# Minibinder design against a bacterial molybdenum cofactor carrier

Target sequence: MIEILISGGQAGADRAALDVAIRHGFPHWGWCPAGRKAEDGPIGGQYHLTETPSAKYFQRTEWNVRDADGTVVFTFGDRATGGSLRTIAFARKHGKPCLHISREHCYQPALDLQQFVELHNIKRLNVAGSRESKNPGIHLWVMGVIEDAFFWSENHPYTLGGPGEG

Starting binder, 79 residues: QLTIYIVRLDSEDEYVDFKLVILIELDGEQAIFFFNENNDMYFLSDDDDDDDAAEAGSDSEIEQELEAIARQILELLQQ

Predicted starting complex, target first:
């Protein structure tokens, strides 16, 4: 089972992971660019992130892959492009498992994420993916996926293994 | 100090348009080059936007040298 959620703090998929962690009092951390750079301005202090020496996004991207047990990448489209391609390349460089979840192709993203974490015994999960400006709505979608994958029992204490009124 | 990582991608299994990645680290600088099935070379800008992926042609002397190294590596891999 995961023990910490890691991300780079960018608006969108990254930020969603941190917001879920904070919502549930769950450990979170990650490397962020020097200056806490993100598309919506400096990343807020509530996010427990450590700055890389560089302000370049790719350094924090690589270090988050390196320092996690595995990485999940969220996109709306079916092809990994841009920073998602870079994340996949870093995962292969560092010999780390990597899962790409596309909303367009994935029928049960929370189940896929659970199985990925279980298969690779991932405790430190790095979350990456599209930024909000490129895929409006991805923050909310990623929050829902992570909630369903790892916090289902906290939201539904009397209904194991399925959704219910609770 | 120069370090080169060569990574092969499986476009069918990973849903990517590239077959090969060459990552070069030189004196604390890093460049990543992607090659498609036609051996066209692409690189990414420092943001997460895939629209910034472009064929090589940088005006920077350092990036041009790293691009040349990446092309030489590709040629050797095809032998």
């Amino acid at each position: 089972m995961i023990e910490i959620l890691i991300s780079g703090g960018q608006a969108g998929a990254d930020r969603a992971a941190l917001d879920v962690a904070i919502r549930h009092g769950f450990p979170h951390w990650g490397w962020c660019p020097a200056g806490r750079k993100a598309e919506d301005g400096p990343i807020g202090g509530q996010y427990h992130l450590t700055e890389t020496p560089s302000a370049k996004y790719f350094q924090r991207t690589e270090w988050n892959v390196r320092d996690a047990d595995g990485t999940v990448v969220f996109t709306f489209g079916d092809r990994a492009t841009g920073g998602s391609l870079r994340t996949i390349a870093f995962a292969r460089k560092h010999g780390k498992p990597c899962l790409h979840i596309s909303r367009e192709h994935c029928y049960q993203p929370a189940l896929d994420l659970q199985q990925f974490v279980e298969l690779h015994n991932i405790k430190r999960l790095n979350v990456a993916g599209s930024r909000e400006s490129k895929n409006p709505g991805i923050h909310l979608w990623v929050m829902g996926v992570i909630e369903d994958a790892f916090f289902w029992s906290e939201n539904h204490p009397y209904t194991l293994g399925g959704p219910g009124e609770g | 100090q120069l370090t080169i990582y060569i990574v092969r991608l499986d476009s069918e299994d990973e849903y990517v348009d590239f077959k090969l990645v060459i990552l070069i680290e030189l004196d604390g600088e890093q460049a990543i080059f992607f090659f498609n099935e036609n051996n066209d070379m692409y690189f990414l800008s420092d943001d997460d936007d895939d629209d910034d992926a472009a064929e090589a042609g940088s005006d920077s002397e350092i990036e041009q040298e790293l691009e040349a190294i990446a092309r030489q590596i590709l040629e050797l891999l095809q032998q």

The site centred on a target helix that presented hydrophobic Leu85, Ile88, Ala89 and Phe90 among positively charged Arg86, Arg92 and Lys93. Another helix supplied Tyr57, Phe58 and Glu62, and nearby loops added Lys37, Lys56, Arg79 and Arg131. The binder met this surface with four strands and their loops, including an acidic run from Asp46 to Asp51. All structures and binding outcomes described here were computed, and none was measured in an experiment.

## The charged rim

Trial 1, E29L+D51E, ranked level with the starting design. Binder Glu29, on strand 3, had only grazed target Lys56, and leucine found no lasting partner. In the acidic loop, Glu51 gave up the salt bridge Asp51 had made to target Lys134 and merely brushed Thr81 and Asn135, suggesting that the bridge was dispensable. The starting design remained the running best.

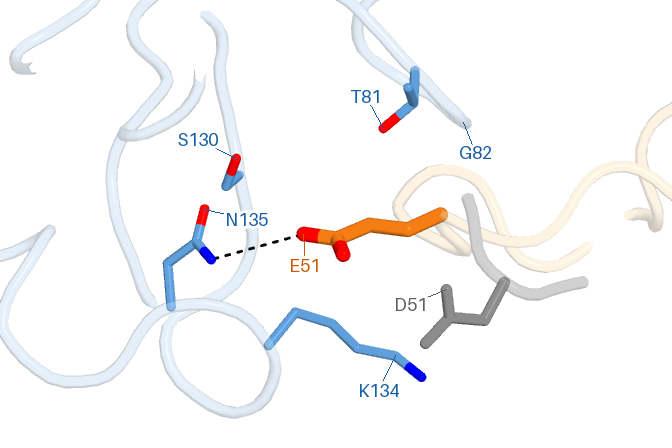
D51E near target Thr81, Lys134 and Asn135, with the old binder laid onto the new pose (old side chain gray, new one orange, target residues blue). Only one of the repeated predictions is pictured each time, with dashes for its possible hydrogen bonds; the discussion ignores those that don't recur across predictions.

In trial 2, S11P+D47G left the prediction essentially unchanged. Both binder loop positions were peripheral: residue 11 skimmed target Arg79 before and after, while residue 47 kept a faint touch on Tyr57 and lost one on Arg131. Binder Gln30 gained a hydrogen bond to target Arg86, with no evident benefit. Neither replacement was kept.

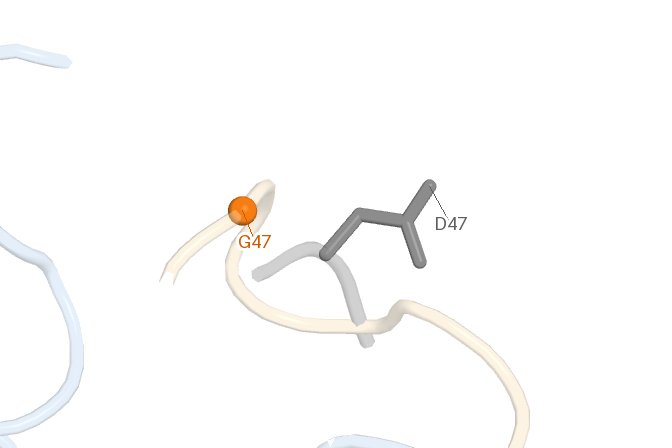
D47G, with the old binder laid onto the new pose and no target residue near enough to draw.

Trial 3 introduced E14Q+E25N and came out about even. The neutral amides removed the salt bridges from binder loop residue Glu14 to target Arg92 and from Glu25, on strand 2, to target Lys93. Glu25 had also sat close to the target's negative Glu62, so relief of that repulsion may have offset the losses. The running best stood.

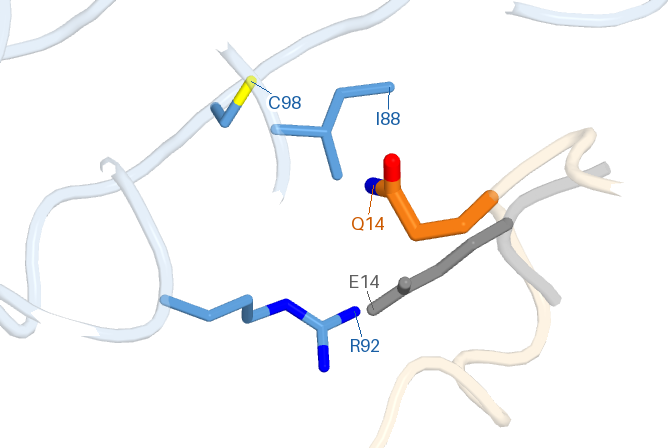
E14Q beside target Ile88, Arg92 and Cys98.

S45R+D50N, in trial 4, made no real difference to the ranking and was set aside. Binder Ser45, on strand 4, had shared a backbone hydrogen bond with target Arg86, whereas Arg45 made no stable contact. Residue 50 stayed loosely near target Gly82. The binder's acidic loop also let go of target Lys56 and Lys134, another hint that these contacts contributed little.

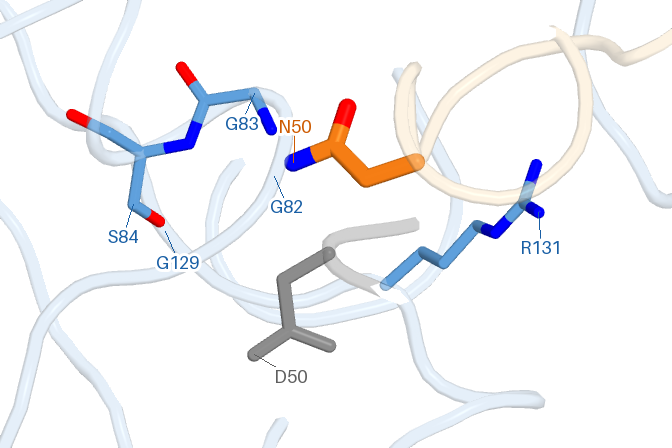
D50N near target Gly82, Gly83 and Arg131, with the old binder laid onto the new pose.

Trial 5, Y5Q+D48W, was expected to give a weaker binder and was dropped. On strand 1, Gln5 still lay against target Lys93, but without tyrosine's broad ring to cover the lysine's hydrocarbon stem. Trp48 exchanged a light touch on target Gly82 and Gly83 for an equally light one on Tyr57 and Arg131. Either the missing ring or a large hydrophobic group with little to rest on could have been responsible.

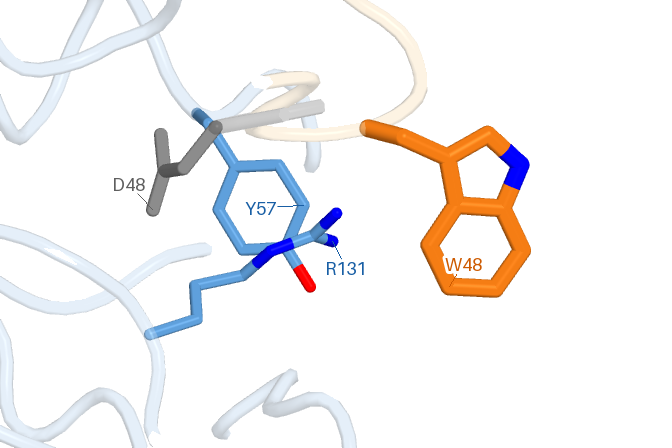
D48W near target Tyr57 and Arg131, with the old binder laid onto the new pose.

With E14Q+D17Q, trial 6 ranked much like the running best. Binder residue 14 again lost its salt bridge to target Arg92, this time drifting toward His100. In the same loop, Gln17 packed against target Arg79 and hydrogen bonded to it, where aspartate had hardly reached. The exchange of polar contacts brought no net predicted gain and was not retained.

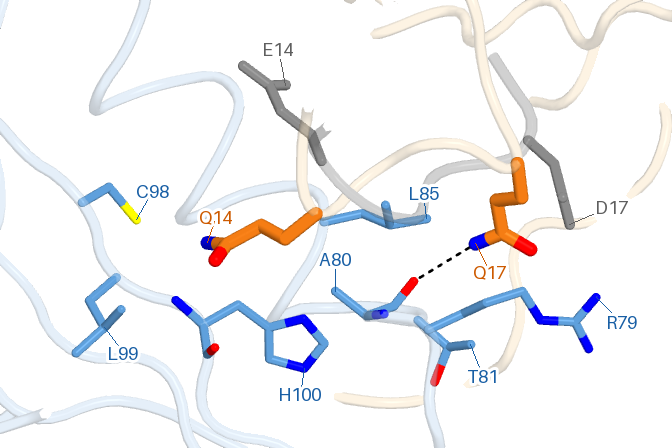
E14Q+D17Q with target residues including Arg79, Cys98 and His100.

## The face of the central helix

Trial 7 made I32V+L44E, which came out behind in the prediction and was discarded. On strand 3, the shorter Val32 kept contact with target Arg86 but no longer reached Phe90. On strand 4, Leu44 had rested on target Gly82 and Arg86; glutamate stayed on Gly82 and made backbone hydrogen bonds involving both, but no salt bridge. Those bonds apparently could not make up for the reduced hydrophobic packing.

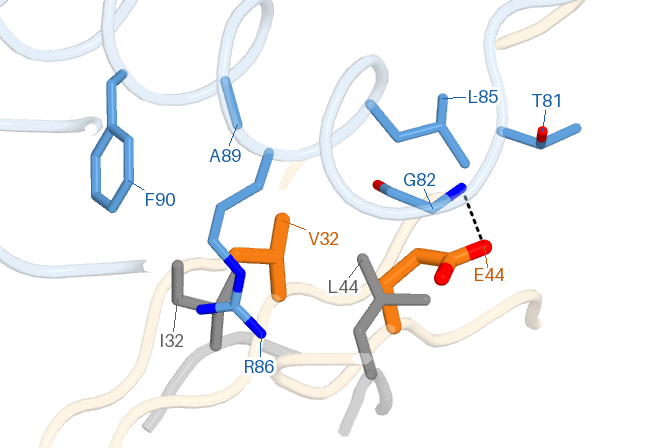
I32V+L44E against target Gly82, Leu85, Arg86 and Phe90.

The model found little to choose between trial 8, I32L+D50Y, and the running best, which stayed in place. Binder Leu32 also lost target Phe90 while keeping Arg86, and Tyr50 only skirted Thr81 and Gly82, as aspartate had. Losing the Phe90 contact was thus tolerable here, which pointed tentatively to residue 44 or valine's smaller size in trial 7.

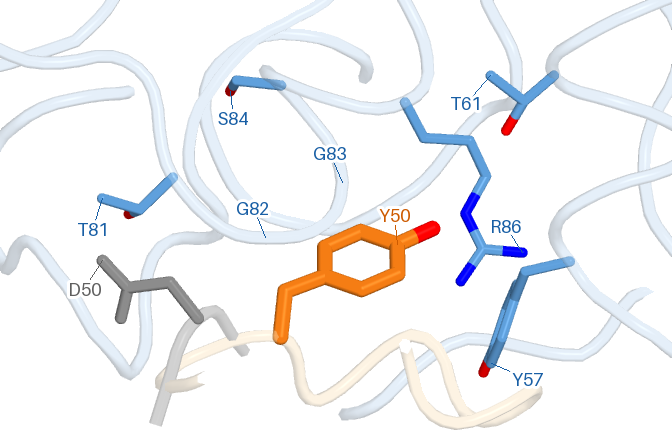
D50Y near target Tyr57, Thr81, Gly82 and Arg86.

In trial 9, L23F+D47Q was expected to enhance affinity. Binder Leu23, on strand 2, had packed only on target Phe90, while phenylalanine spread across Ala89, Phe90 and Lys93. A flat ring suits a patch formed by a small alanine, an aromatic neighbour and a lysine stem. Binder Glu25 also ceased to crowd target Glu62, though Ile32 left Arg86. Gln47 scarcely met target Tyr57, making Phe23 the likelier contributor, but both replacements entered the new running best together.

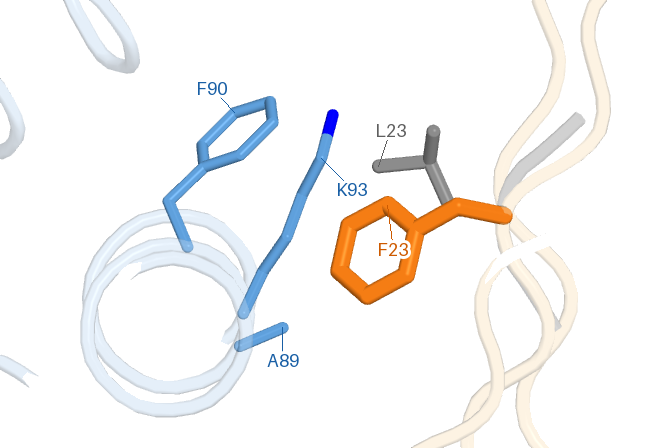
L23F against target Ala89, Phe90 and Lys93.

Trial 10, S11A+F18W, ranked better than that design and replaced it. Binder residue 11 had no lasting target contact in either form. Loop residue 18 stayed on target Leu85, now with a larger ring. Around it, binder Tyr42 settled onto Leu85 and hydrogen bonded to the backbone of Gly82, while Tyr15, Val16 and Val21 released target Ala80, Leu85 and Ala89, respectively. Tryptophan may have reorganised the packing around Leu85, although it was never tested alone.

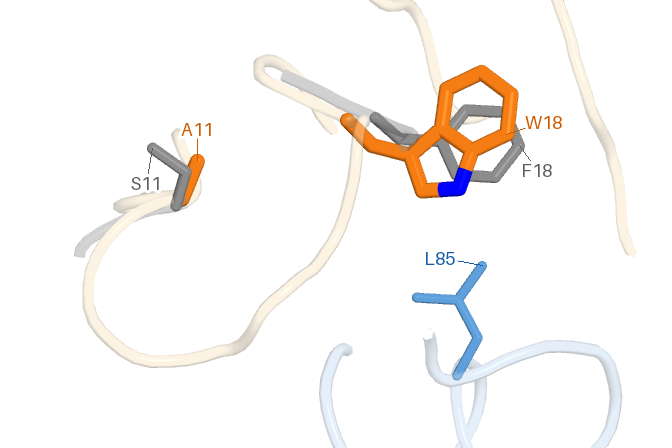
F18W+S11A, with target Leu85 drawn.

L44D+D50Q made trial 11 less likely to bind, by the model, and was not adopted. Binder Asp44 formed a salt bridge with target Arg86 and touched Phe58, but leucine's packing on Gly82 and Arg86 was gone. In the running best, Asp50 had become well engaged, bridging to target Arg60 and Arg86, hydrogen bonding to Gln10 and resting on Tyr57. Gln50 only brushed Gly82. Binder Tyr42 lost its hydrogen bond too, and the new polar contacts seemingly did not repay these losses.

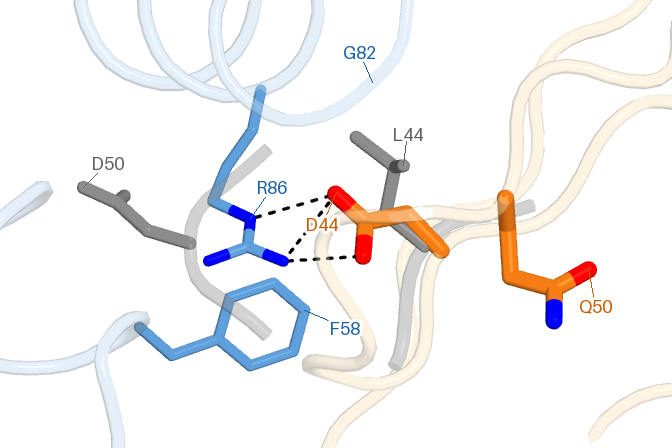
L44D+D50Q near target Phe58, Gly82 and Arg86, with the old binder laid onto the new pose.

Trial 12 combined E14Q+F23Y and ranked far worse, leaving the running best unchanged. Binder Gln14 gained packing and a backbone hydrogen bond at target His100. Tyr23 hydrogen bonded to the backbone of target Ala89 and kept Lys93 but lost Phe90. Elsewhere, binder Tyr42 left Gly82 and Leu85, and Asp49 lost a salt bridge to Arg131. Since E14Q had appeared in two neutral trials, the added hydroxyl was the stronger suspect, perhaps pulling the ring out of position.

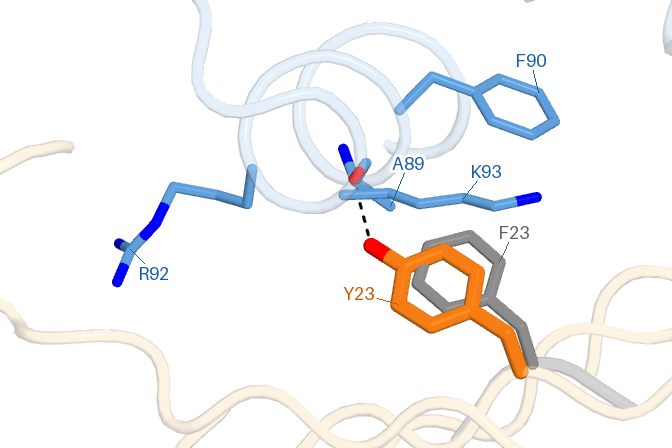
F23Y against target Ala89, Phe90, Arg92 and Lys93.

For trial 13, L9F+D10P, predicted binding held roughly steady. Binder residue 9, on strand 1, lay against target Arg92 as either leucine or phenylalanine, and Pro10 packed where aspartate had only grazed that arginine. Extra hydrophobic surface at this end of the helix seemed to add little, and the pair was not carried forward.

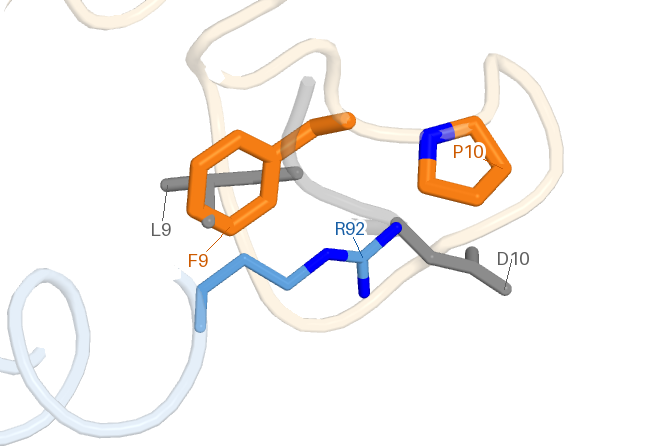
L9F+D10P beside target Arg92.

Trial 14, F23L+L44F, was expected to be a much weaker binder and was rejected. Back as leucine, binder residue 23 touched only target Phe90. Phe44 packed on Gly82 and Leu85, retaining a backbone hydrogen bond with Arg86. The whole pose shifted: binder Tyr5 lost its hydrogen bond to target Lys93, Ile32 left Phe58, Phe34 left Ala89, and Glu25 returned to lie near Lys93 and the like-charged Glu62. Less coverage at 23, more bulk at 44, or both may have unseated the sheet.

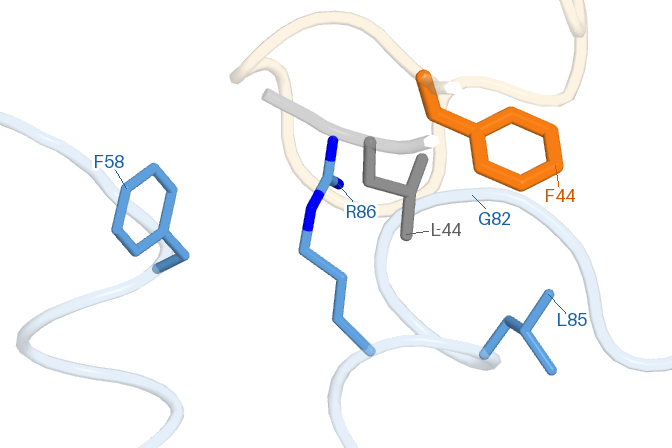
L44F among target Phe58, Gly82, Leu85 and Arg86.

## Strand 3 and the two helices

In trial 15, the single replacement Q30R came out ahead in the prediction and became the running best. Binder Gln30 had rested on target Phe58. Arginine preserved that packing and added a salt bridge to Glu62, an acid on a largely basic site, which apparently outweighed its closeness to positive Lys93. In the binder's acidic loop, Asp48 gained a salt bridge to target Lys37, and Asp46 traded its bridge to Lys56 for a hydrogen bond to the backbone of Phe58.

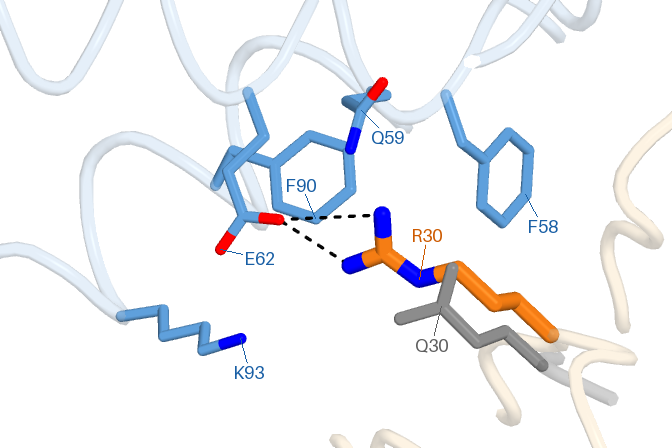
Q30R among target Phe58, Glu62, Phe90 and Lys93.

F34L alone, in trial 16, was expected to reduce affinity sharply and was not kept. Binder Phe34 had spanned target Leu85 and Ala89, but leucine reached only Leu85. Binder Tyr42 again lost Gly82 and Leu85, and Asp48 lost Lys37. New contacts with target Arg79, Phe58 and Arg86 did not compensate. The ring probably both covered the helix and supported neighbouring binder side chains.

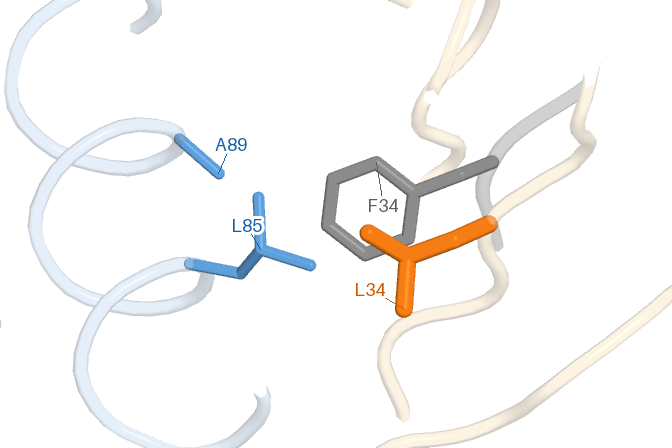
F34L against target Leu85 and Ala89.

## The resulting complex

The best design was that of trial 15, carrying S11A+F18W+L23F+Q30R+D47Q. It ranked far better than the start, and its interface was predicted with confidence.

Its sequence: QLTIYIVRLDAEDEYVDWKLVIFIELDGERAIFFFNENNDMYFLSDQDDDDDAAEAGSDSEIEQELEAIARQILELLQQ

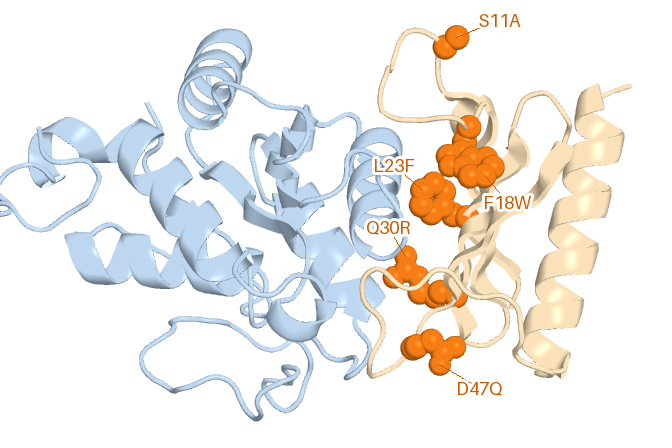
The whole final complex, with the target pale blue, the binder pale orange and side chains that differ from the start as orange spheres.

## What the target wants from a binder

The predictions favored aromatic coverage of the central helix: binder Phe23 over target Ala89, Phe90 and Lys93, Phe34 across Leu85 and Ala89, and Trp18 with Tyr42 around Leu85. Binder Tyr5 on target Lys93, Ile32 on Phe58 and Phe90, and Leu44 on Gly82 and Arg86 completed this layer. The evidence was most direct for Phe34, as the others were changed only in pairs or not at all.

At the edge, they favored a long, positive side chain at binder position 30, able to lie on target Phe58 and reach Glu62. Binder acids at 13, 29, 48, 50 and 51 paired with the target's basic rim, although several rim salt bridges could be lost without predicted cost.

The changes to avoid were leucine at binder position 34 and, less certainly, leucine or tyrosine at 23, an acid or phenylalanine at 44, and Y5Q together with D48W. Across these predictions, new hydrogen bonds did not rescue designs that gave up well-fitted hydrophobic packing.